Refining a minibinder against a DUF6593 domain-containing protein

The target is a DUF6593 domain-containing protein from leotiomyceta, and the sequence used here may be one domain of it. The binder is a minibinder of 89 residues.

Target sequence: MYNSGPRTLHLYYRDGHDRVEVTDADKSTVLYVCYRTSSKPHQTICRAATRDKPETMVGQVSFHHFKSDIDVHMPLNPGAAMRKTGWTSSACEVTSPAQDGAVWTWKRDGAMTSNLKLVDARGTVLATFDNASWSLKKQGTITVHEWMPPAALLDVMIVTGMGRVEYQRRSQKAHNGALATSAGNRG

Starting design: DKLKVVEDFMEDLVEVQGKDVVLEYTIEQLGEDIYRITVYAKKILDIIKTISKYPNSIVEPFDEPKGNLAFVVYVLVEDTQLNVRLIQV

Predicted starting complex, target first:
């Protein structure tokens, strides 16, 4: 049986951390760009411009100061959503019209790790995120495991994956800030 | 735009508390990174509990609230995070 194999996408920081480029396996062909901002929407994810098409916004992600909900807006996939599965859980369920009623879940790929996996209801791994904690220039990689999905599904995987990674980063910063407040001189 | 970050913070606060609790507020820029928000509200203890859960927040001691009260929130904006100090007027 023909299998197109896994496809590894590389996430590089640009302009400090204000922009993230998502490249193909060649580490140079840009497939998506994520613009990160301090105000809502905190992430704007676009398919990169090509010779024939301008940059196209496919998703926006917003986080909130007083609730843990994650707002996802995907104009080309209306009704797409990502929700935490509970108040104590870091796992996020992903739904969209492109998924034909399936529910996918981004969750940690093991205990005490920044690595993530996207699984279906049967536990089949659809994608992974591997954190590049060793690098200041690379955020990590997203590997799509089963086959090259249609563009709409890849958009969902990238938008919700980058959103889940950012949620994790924001949670880590909040935790570190709380520890500093209890220990340090605040001025 | 740091003002928009402060506006987002207040919109989130109003959403979680309700417009019948947060009655009015004004935002005044005091410096490059520093904003003063004057808030007129009911149920100030509920608002204090909410803000005290925010990372990098300091809530100064309050006398027991008597009816609707005004209070001040000082906000120092650093990147995507806010450092918040809540003071009774």

All structures and shifts in binding described here come from computer predictions for each variant, with nothing measured.

The starting design rests mainly on its first helix, which lies against two target loops. At one loop, binder Lys4 and Val5 sit against target Ser39, with Val5 also reaching Ser38, while binder Lys4 and Asp8 hydrogen-bond to the backbone of target Lys40. Binder Asp12 spans the loops, forming a salt bridge with target Lys40 and hydrogen bonds with target His65. At the other loop, target Phe66 is surrounded by binder Phe9, Leu13 and Val16, together with Thr50 of the second helix and Tyr54 just beyond it. Binder Glu15 pairs with target Lys67. Elsewhere, binder Pro55, Asn56 and Thr80 touch target Ala174, Gly177 and Ser38, respectively.

Each mutant is made from the baseline, meaning the best design so far, and is compared with it. All changes are in the binder.

1. The mutant carrying V5L and L82N ranks far lower than the starting design. In the baseline, binder Val5 fits against target Ser38 and Ser39, while Leu82, on the binder's fifth strand, only grazes target His65. The mutant cannot be placed reliably on the target, so its new contacts are unknown. Leucine may crowd the serines, or the polar asparagine may disturb packing around the strand, but this pair cannot separate the two effects. Neither change is kept.

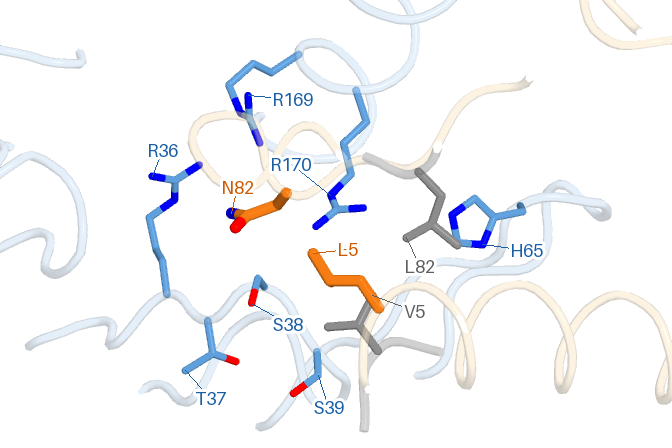
The V5L and L82N changes are shown with target residues including Ser38, Ser39 and His65, with old side chains in gray, new ones in orange and target residues in blue. Throughout, dashed lines are the polar contacts of just the one model drawn; the text follows the consensus of the predictions, so the two can differ.

2. Combining F9Y with N83A is expected to reduce affinity. Binder Phe9 lies against target His65 and Phe66, whereas Asn83 on the binder's fifth strand has no consistent partner on the target. No dependable pose emerges for the mutant. Tyrosine adds a hydroxyl that is costly to bury without a hydrogen bond, which makes F9Y a plausible cause, although N83A may contribute. The baseline stays.

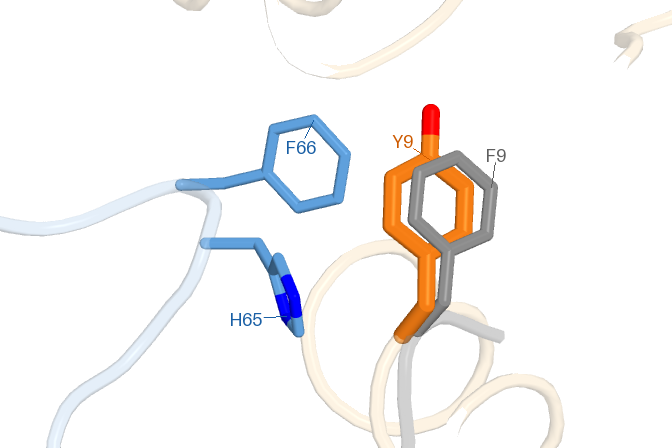
The F9Y change is shown beside target His65 and Phe66.

3. With T50V, N83E and Q88E, the design ranks about level with the baseline. Valine is close to threonine in shape and keeps the contact with target Phe66. Binder positions 83 and 88, on the fifth strand, make no lasting target contact before or after. The pose shifts, giving binder Tyr54 a hydrogen bond to target His65 and binder Glu78 a salt bridge to target Arg170. In exchange, binder Asp12 loses a hydrogen bond to His65, and binder Val5 and Pro55 part from target Ser39 and Ala174, respectively. Gains and losses may roughly cancel, and the changes are not carried forward.

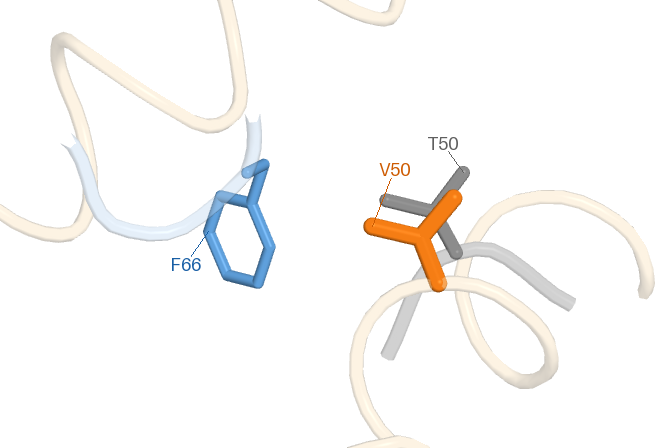
The T50V change is shown next to target Phe66.

4. K4T, F9L and N56H together rank far lower. All three alter interface residues: binder Lys4 at target Ser39 and Lys40, binder Phe9 at target His65 and Phe66, and the binder's loop residue Asn56 at target Gly177. Threonine has less reach than lysine, leucine lacks a flat aromatic face, and histidine is bulkier than asparagine. Any of these could matter, and the mutant's placement is too uncertain to tell which. The set is dropped.

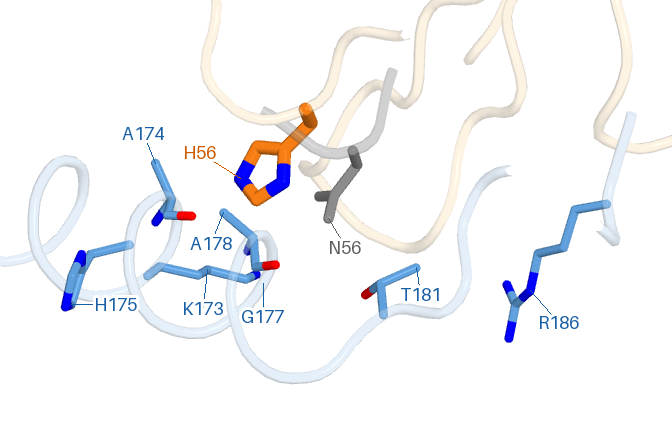
The N56H change is shown with target residues including Ala174, His175 and Gly177.

5. D8N alone is expected to reduce affinity sharply. Binder Asp8, on the first helix, leans on target Lys40 and hydrogen-bonds to its backbone, whereas the asparagine version finds no convincing pose. The two side chains are nearly the same size, so the likely difference is the carboxylate, a stronger hydrogen-bond acceptor whose charge also complements the lysine. Even a conservative swap can remove the chemistry a site depends on. Asp8 stays.

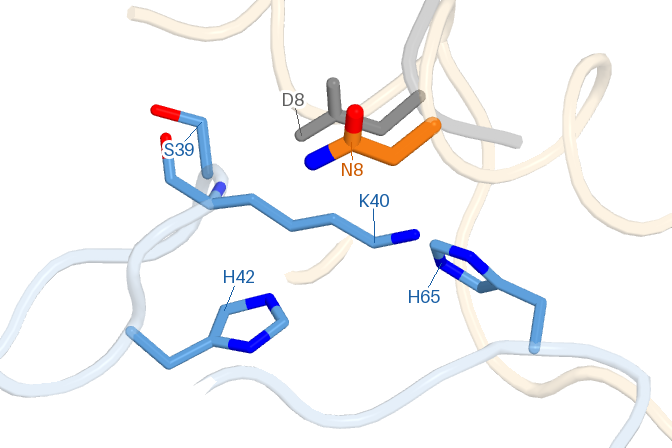
The D8N mutant is laid onto the baseline pose, with target Ser39, Lys40, His42 and His65 drawn.

6. A mutant with K4Q, F9D and I51F ranks far below the baseline. Binder Lys4 and Phe9 normally engage one target loop each, while Ile51 on the binder's second helix only brushes target Phe66. The new contacts cannot be read with confidence. Putting a charged aspartate where a ring meets target His65 and Phe66 looks unfavorable, but the lost charge at position 4 and the added bulk at position 51 could also be responsible. None is retained.

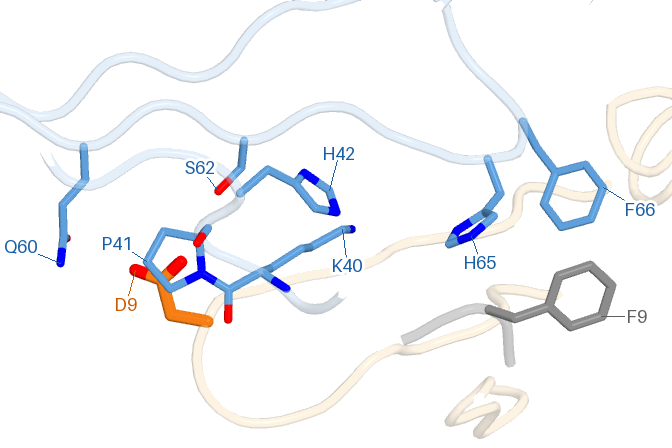
The F9D change is shown with the mutant laid onto the baseline pose, among target residues including Lys40, His65 and Phe66.

7. The single change E15F ranks much lower. Binder Glu15, toward the end of the first helix, forms a salt bridge with target Lys67, and the mutant has no well-defined docking position. An aromatic ring can sometimes sit favorably against a lysine, but here it apparently cannot stand in for an opposite charge. The baseline keeps its glutamate.

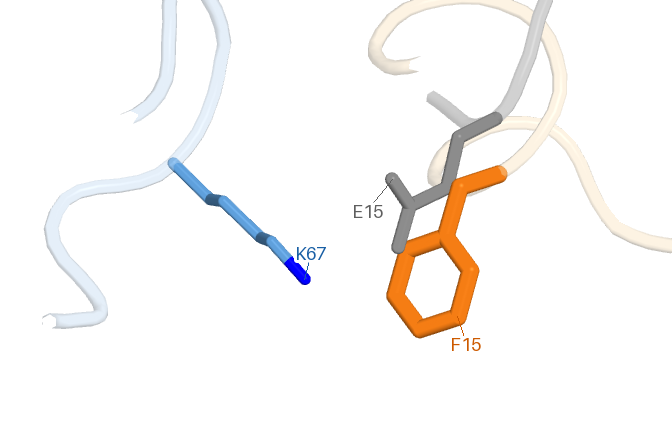
The E15F change is shown beside target Lys67.

8. For K4D, a large reduction in affinity is expected. Binder Lys4 lies along target Ser39 and hydrogen-bonds to the backbone of target Lys40. With aspartate, the predicted arrangement becomes unreliable. This side chain is shorter, oppositely charged and normally unable to donate a hydrogen bond, and it may also repel binder Asp8 one helical turn away. The change is discarded.

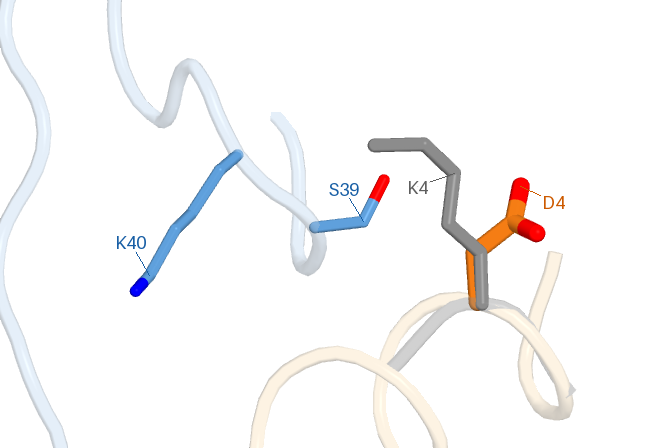
The K4D mutant is laid onto the baseline pose beside target Ser39 and Lys40.

9. V5L on its own ranks far lower. The fit of binder Val5 against target Ser38 and Ser39 gives way to an uncertain pose. This isolates one change from the first mutant and shows that it is enough for a large drop, while leaving the effect of L82N unknown. The longer leucine probably does not fit where the helix approaches the loop, so valine remains.

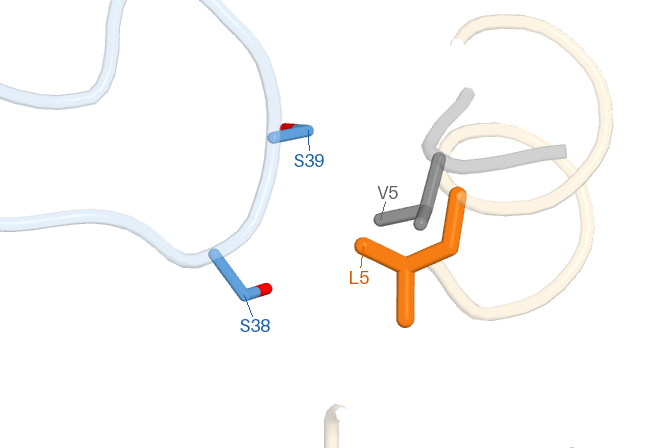
The V5L change is shown against target Ser38 and Ser39.

10. G31K is expected to enhance affinity greatly. Gly31, on the binder's first strand, has no regular contact with the target, but lysine reaches out to hydrogen-bond with target Asn185. The pose shifts: binder Ile34 also meets Asn185, binder Arg36 hydrogen-bonds to the backbone of target Gly187, and binder Pro55 settles against target His175. Binder Asp12 gives up a hydrogen bond to target His65, and binder Thr80 leaves target Ser38. The long side chain seems to help the binder's strands hold the target's C-terminal end, adding an anchor away from the first helix. This mutant becomes the baseline.

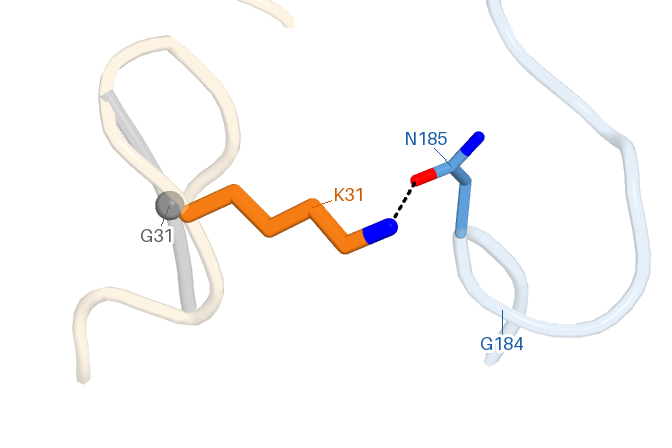
The G31K change is shown near target Gly184 and Asn185, with the old binder laid onto the new pose.

11. Adding V5F and E78M gives a design that ranks far lower. In the new baseline, binder Val5 only skims target Ser38, and the binder's loop residue Glu78 forms a salt bridge with target Arg169. The mutant yields no trustworthy pose. Phenylalanine may be too large at position 5, as leucine seems to be, and methionine cannot maintain a charge pair. Either could explain the drop, and both are set aside.

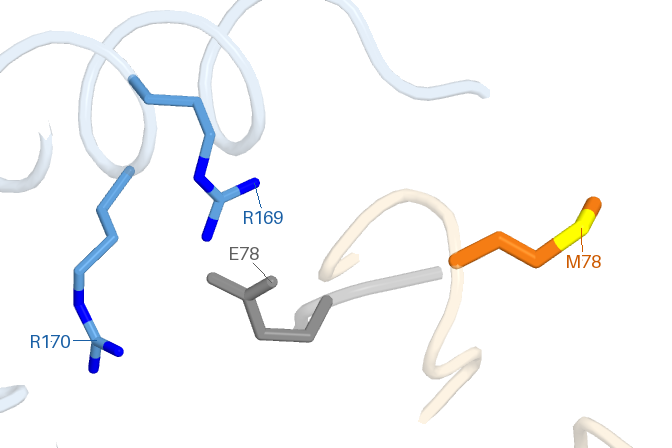
The E78M change is shown near target Arg169 and Arg170, with the mutant laid onto the baseline pose.

12. V16A paired with F71Y ranks higher. At the end of the binder's first helix, alanine touches target Phe66 just as valine does. Position 71, on the binder's fourth strand, has no persistent target contact with either ring. Binder Arg36 additionally comes to rest against target Gly187. Alanine favors a helix more than valine does and might ease the fit, but the contacts do not clearly explain the gain or assign it to one change. Both enter the baseline.

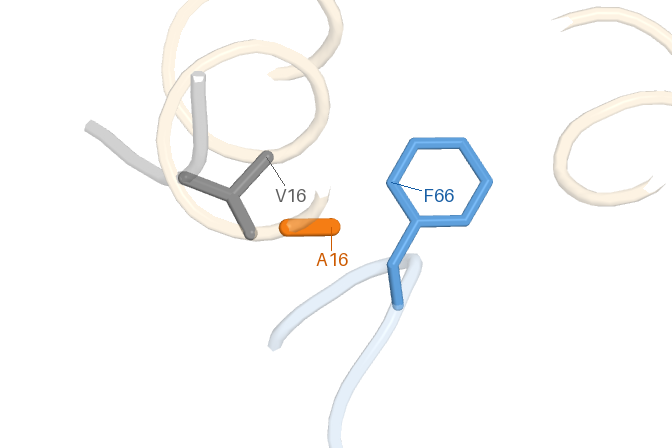
The V16A change is shown beside target Phe66.

13. Q17K with I34T leaves the expected affinity essentially unchanged. Binder position 17 lies in a loop and does not engage the target steadily in either form. On the binder's second strand, Ile34 sits against target Asn185, which the smaller threonine hardly reaches. Binder Lys31 gains a hydrogen bond to the backbone of target Gly184, and binder Lys53 gains one to the backbone of target His65 while also meeting Phe66. Packing is lost between binder Arg36 and target Gly187, and between binder Tyr74 and target Leu179 and Thr181. This looks like an even trade, and the baseline is unaltered.

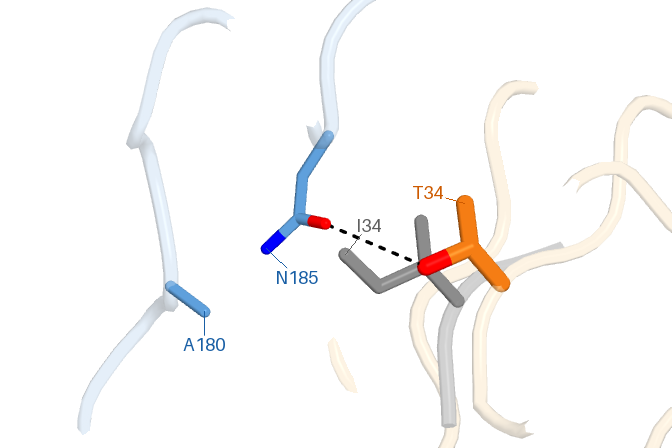
The I34T change is shown with target Ala180 and Asn185.

14. The combination of S52K, Y54K and K66G is expected to enhance affinity. Binder Tyr54 hydrogen-bonds to target His65 and rests against it. Lysine preserves the hydrogen bond but lies against target Phe66, perhaps because its flexible chain can cover one ring while its tip reaches the other. Binder positions 52, in the second helix, and 66, in a loop, lack stable target contacts before and after. Binder Arg36 and Tyr74 lose their packing against target Gly187 and Thr181, respectively. Although Y54K is the only change in steady contact with the target, its effect is not isolated. All three are carried forward.

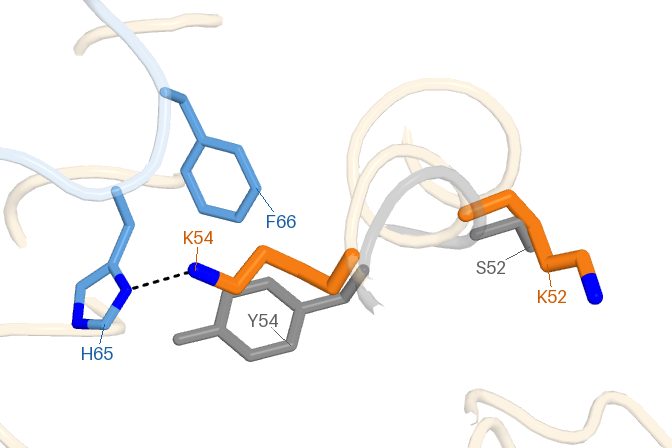
The Y54K and S52K changes are shown with target His65 and Phe66.

15. A mutant bearing K31G, T50V and R85Y ranks far lower. In the baseline, binder Lys31 lies against target Asn185 and hydrogen-bonds to it, binder Thr50 meets target Phe66, and Arg85 on the binder's fifth strand meets target Gly187. No reliable arrangement is found after the changes. Undoing G31K is the likeliest cause, given that change's large effect alone and the earlier tolerance of a mutant containing T50V. The other two changes could still contribute in this background. The baseline stands.

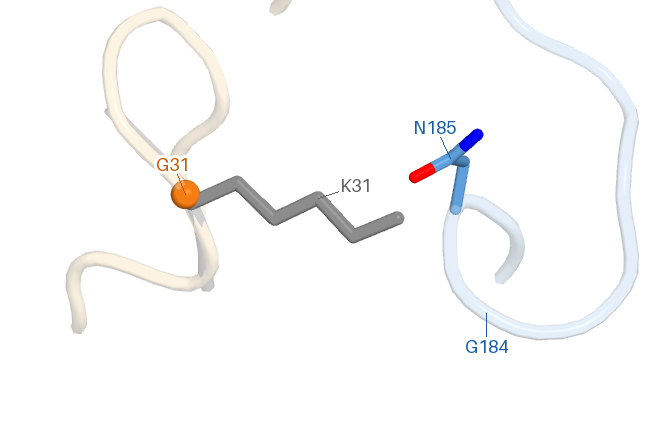
The K31G change is shown near target Gly184 and Asn185, with the mutant laid onto the baseline pose.

16. E15W is expected to reduce affinity substantially. Binder Glu15 still pairs with target Lys67 in the baseline, and tryptophan leaves the pose unresolved. Two aromatic replacements, each made alone and in a different background, now give the same result. This suggests that the salt bridge matters, although ring bulk could also be at fault. The change is not kept.

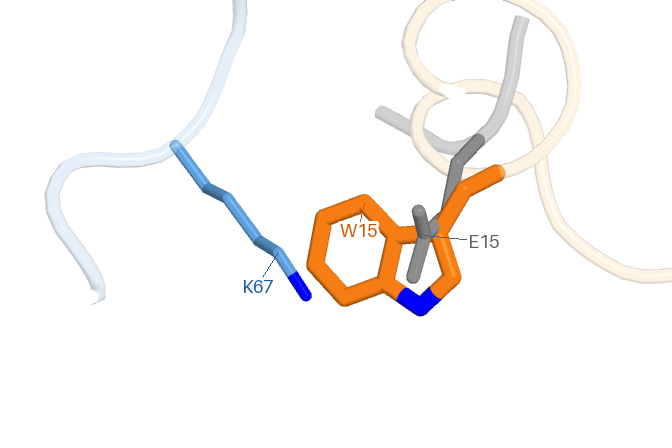
The E15W change is shown beside target Lys67.

The best design overall is mutant 14, which carries V16A, G31K, S52K, Y54K, K66G and F71Y. It ranks far higher than the starting design, and its interface is predicted with confidence.

Final design: DKLKVVEDFMEDLVEAQGKDVVLEYTIEQLKEDIYRITVYAKKILDIIKTIKKKPNSIVEPFDEPGGNLAYVVYVLVEDTQLNVRLIQV

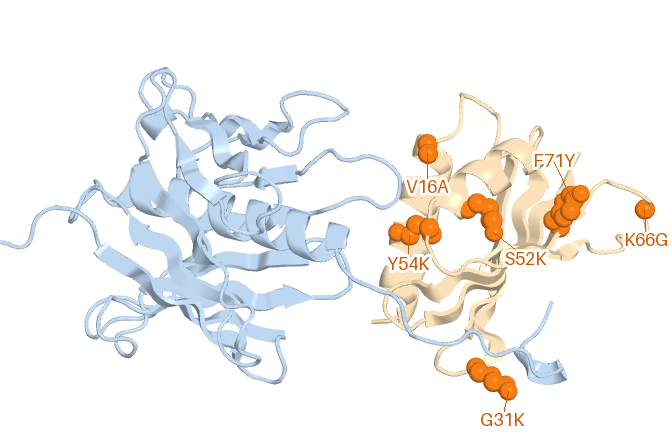
The whole final complex is shown with the target in pale blue, the binder in pale orange and the side chains that differ from the start as orange spheres.

Against this target, the predictions favor a binder helix with closely matched polar side chains. Binder Lys4 and Asp8 hold the backbone of target Lys40, binder Asp12 links Lys40 with target His64 and His65, and binder Glu15 pairs with target Lys67. Single changes support the roles of positions 4, 8 and 15, while the case for Asp12 rests on contacts alone. A compact valine suits binder position 5. Around target Phe66, the favored binder surface is largely nonpolar, built from Phe9, Leu13, small residues at 16 and 50, and the chain of Lys54, which also hydrogen-bonds to target His65.

The predictions also favor a second hold on the target's C-terminal stretch. A long hydrogen-bond donor, lysine, at binder position 31 reaches target Asn185 and gives the clearest gain. Around it, binder Arg36, Tyr74, Gln81 and Asn83 hydrogen-bond to the target backbone, binder Ile58 and Tyr74 cover target Leu179, and binder Glu60 and Glu78 pair with target Arg186 and Arg170, respectively.

The binder changes to avoid, by these predictions, are an acid at position 4, added bulk at 5, a neutral amide at 8 and an aromatic ring at 15. Replacing Phe9 or giving up Lys31 also looks unfavorable, although those changes appear only alongside others.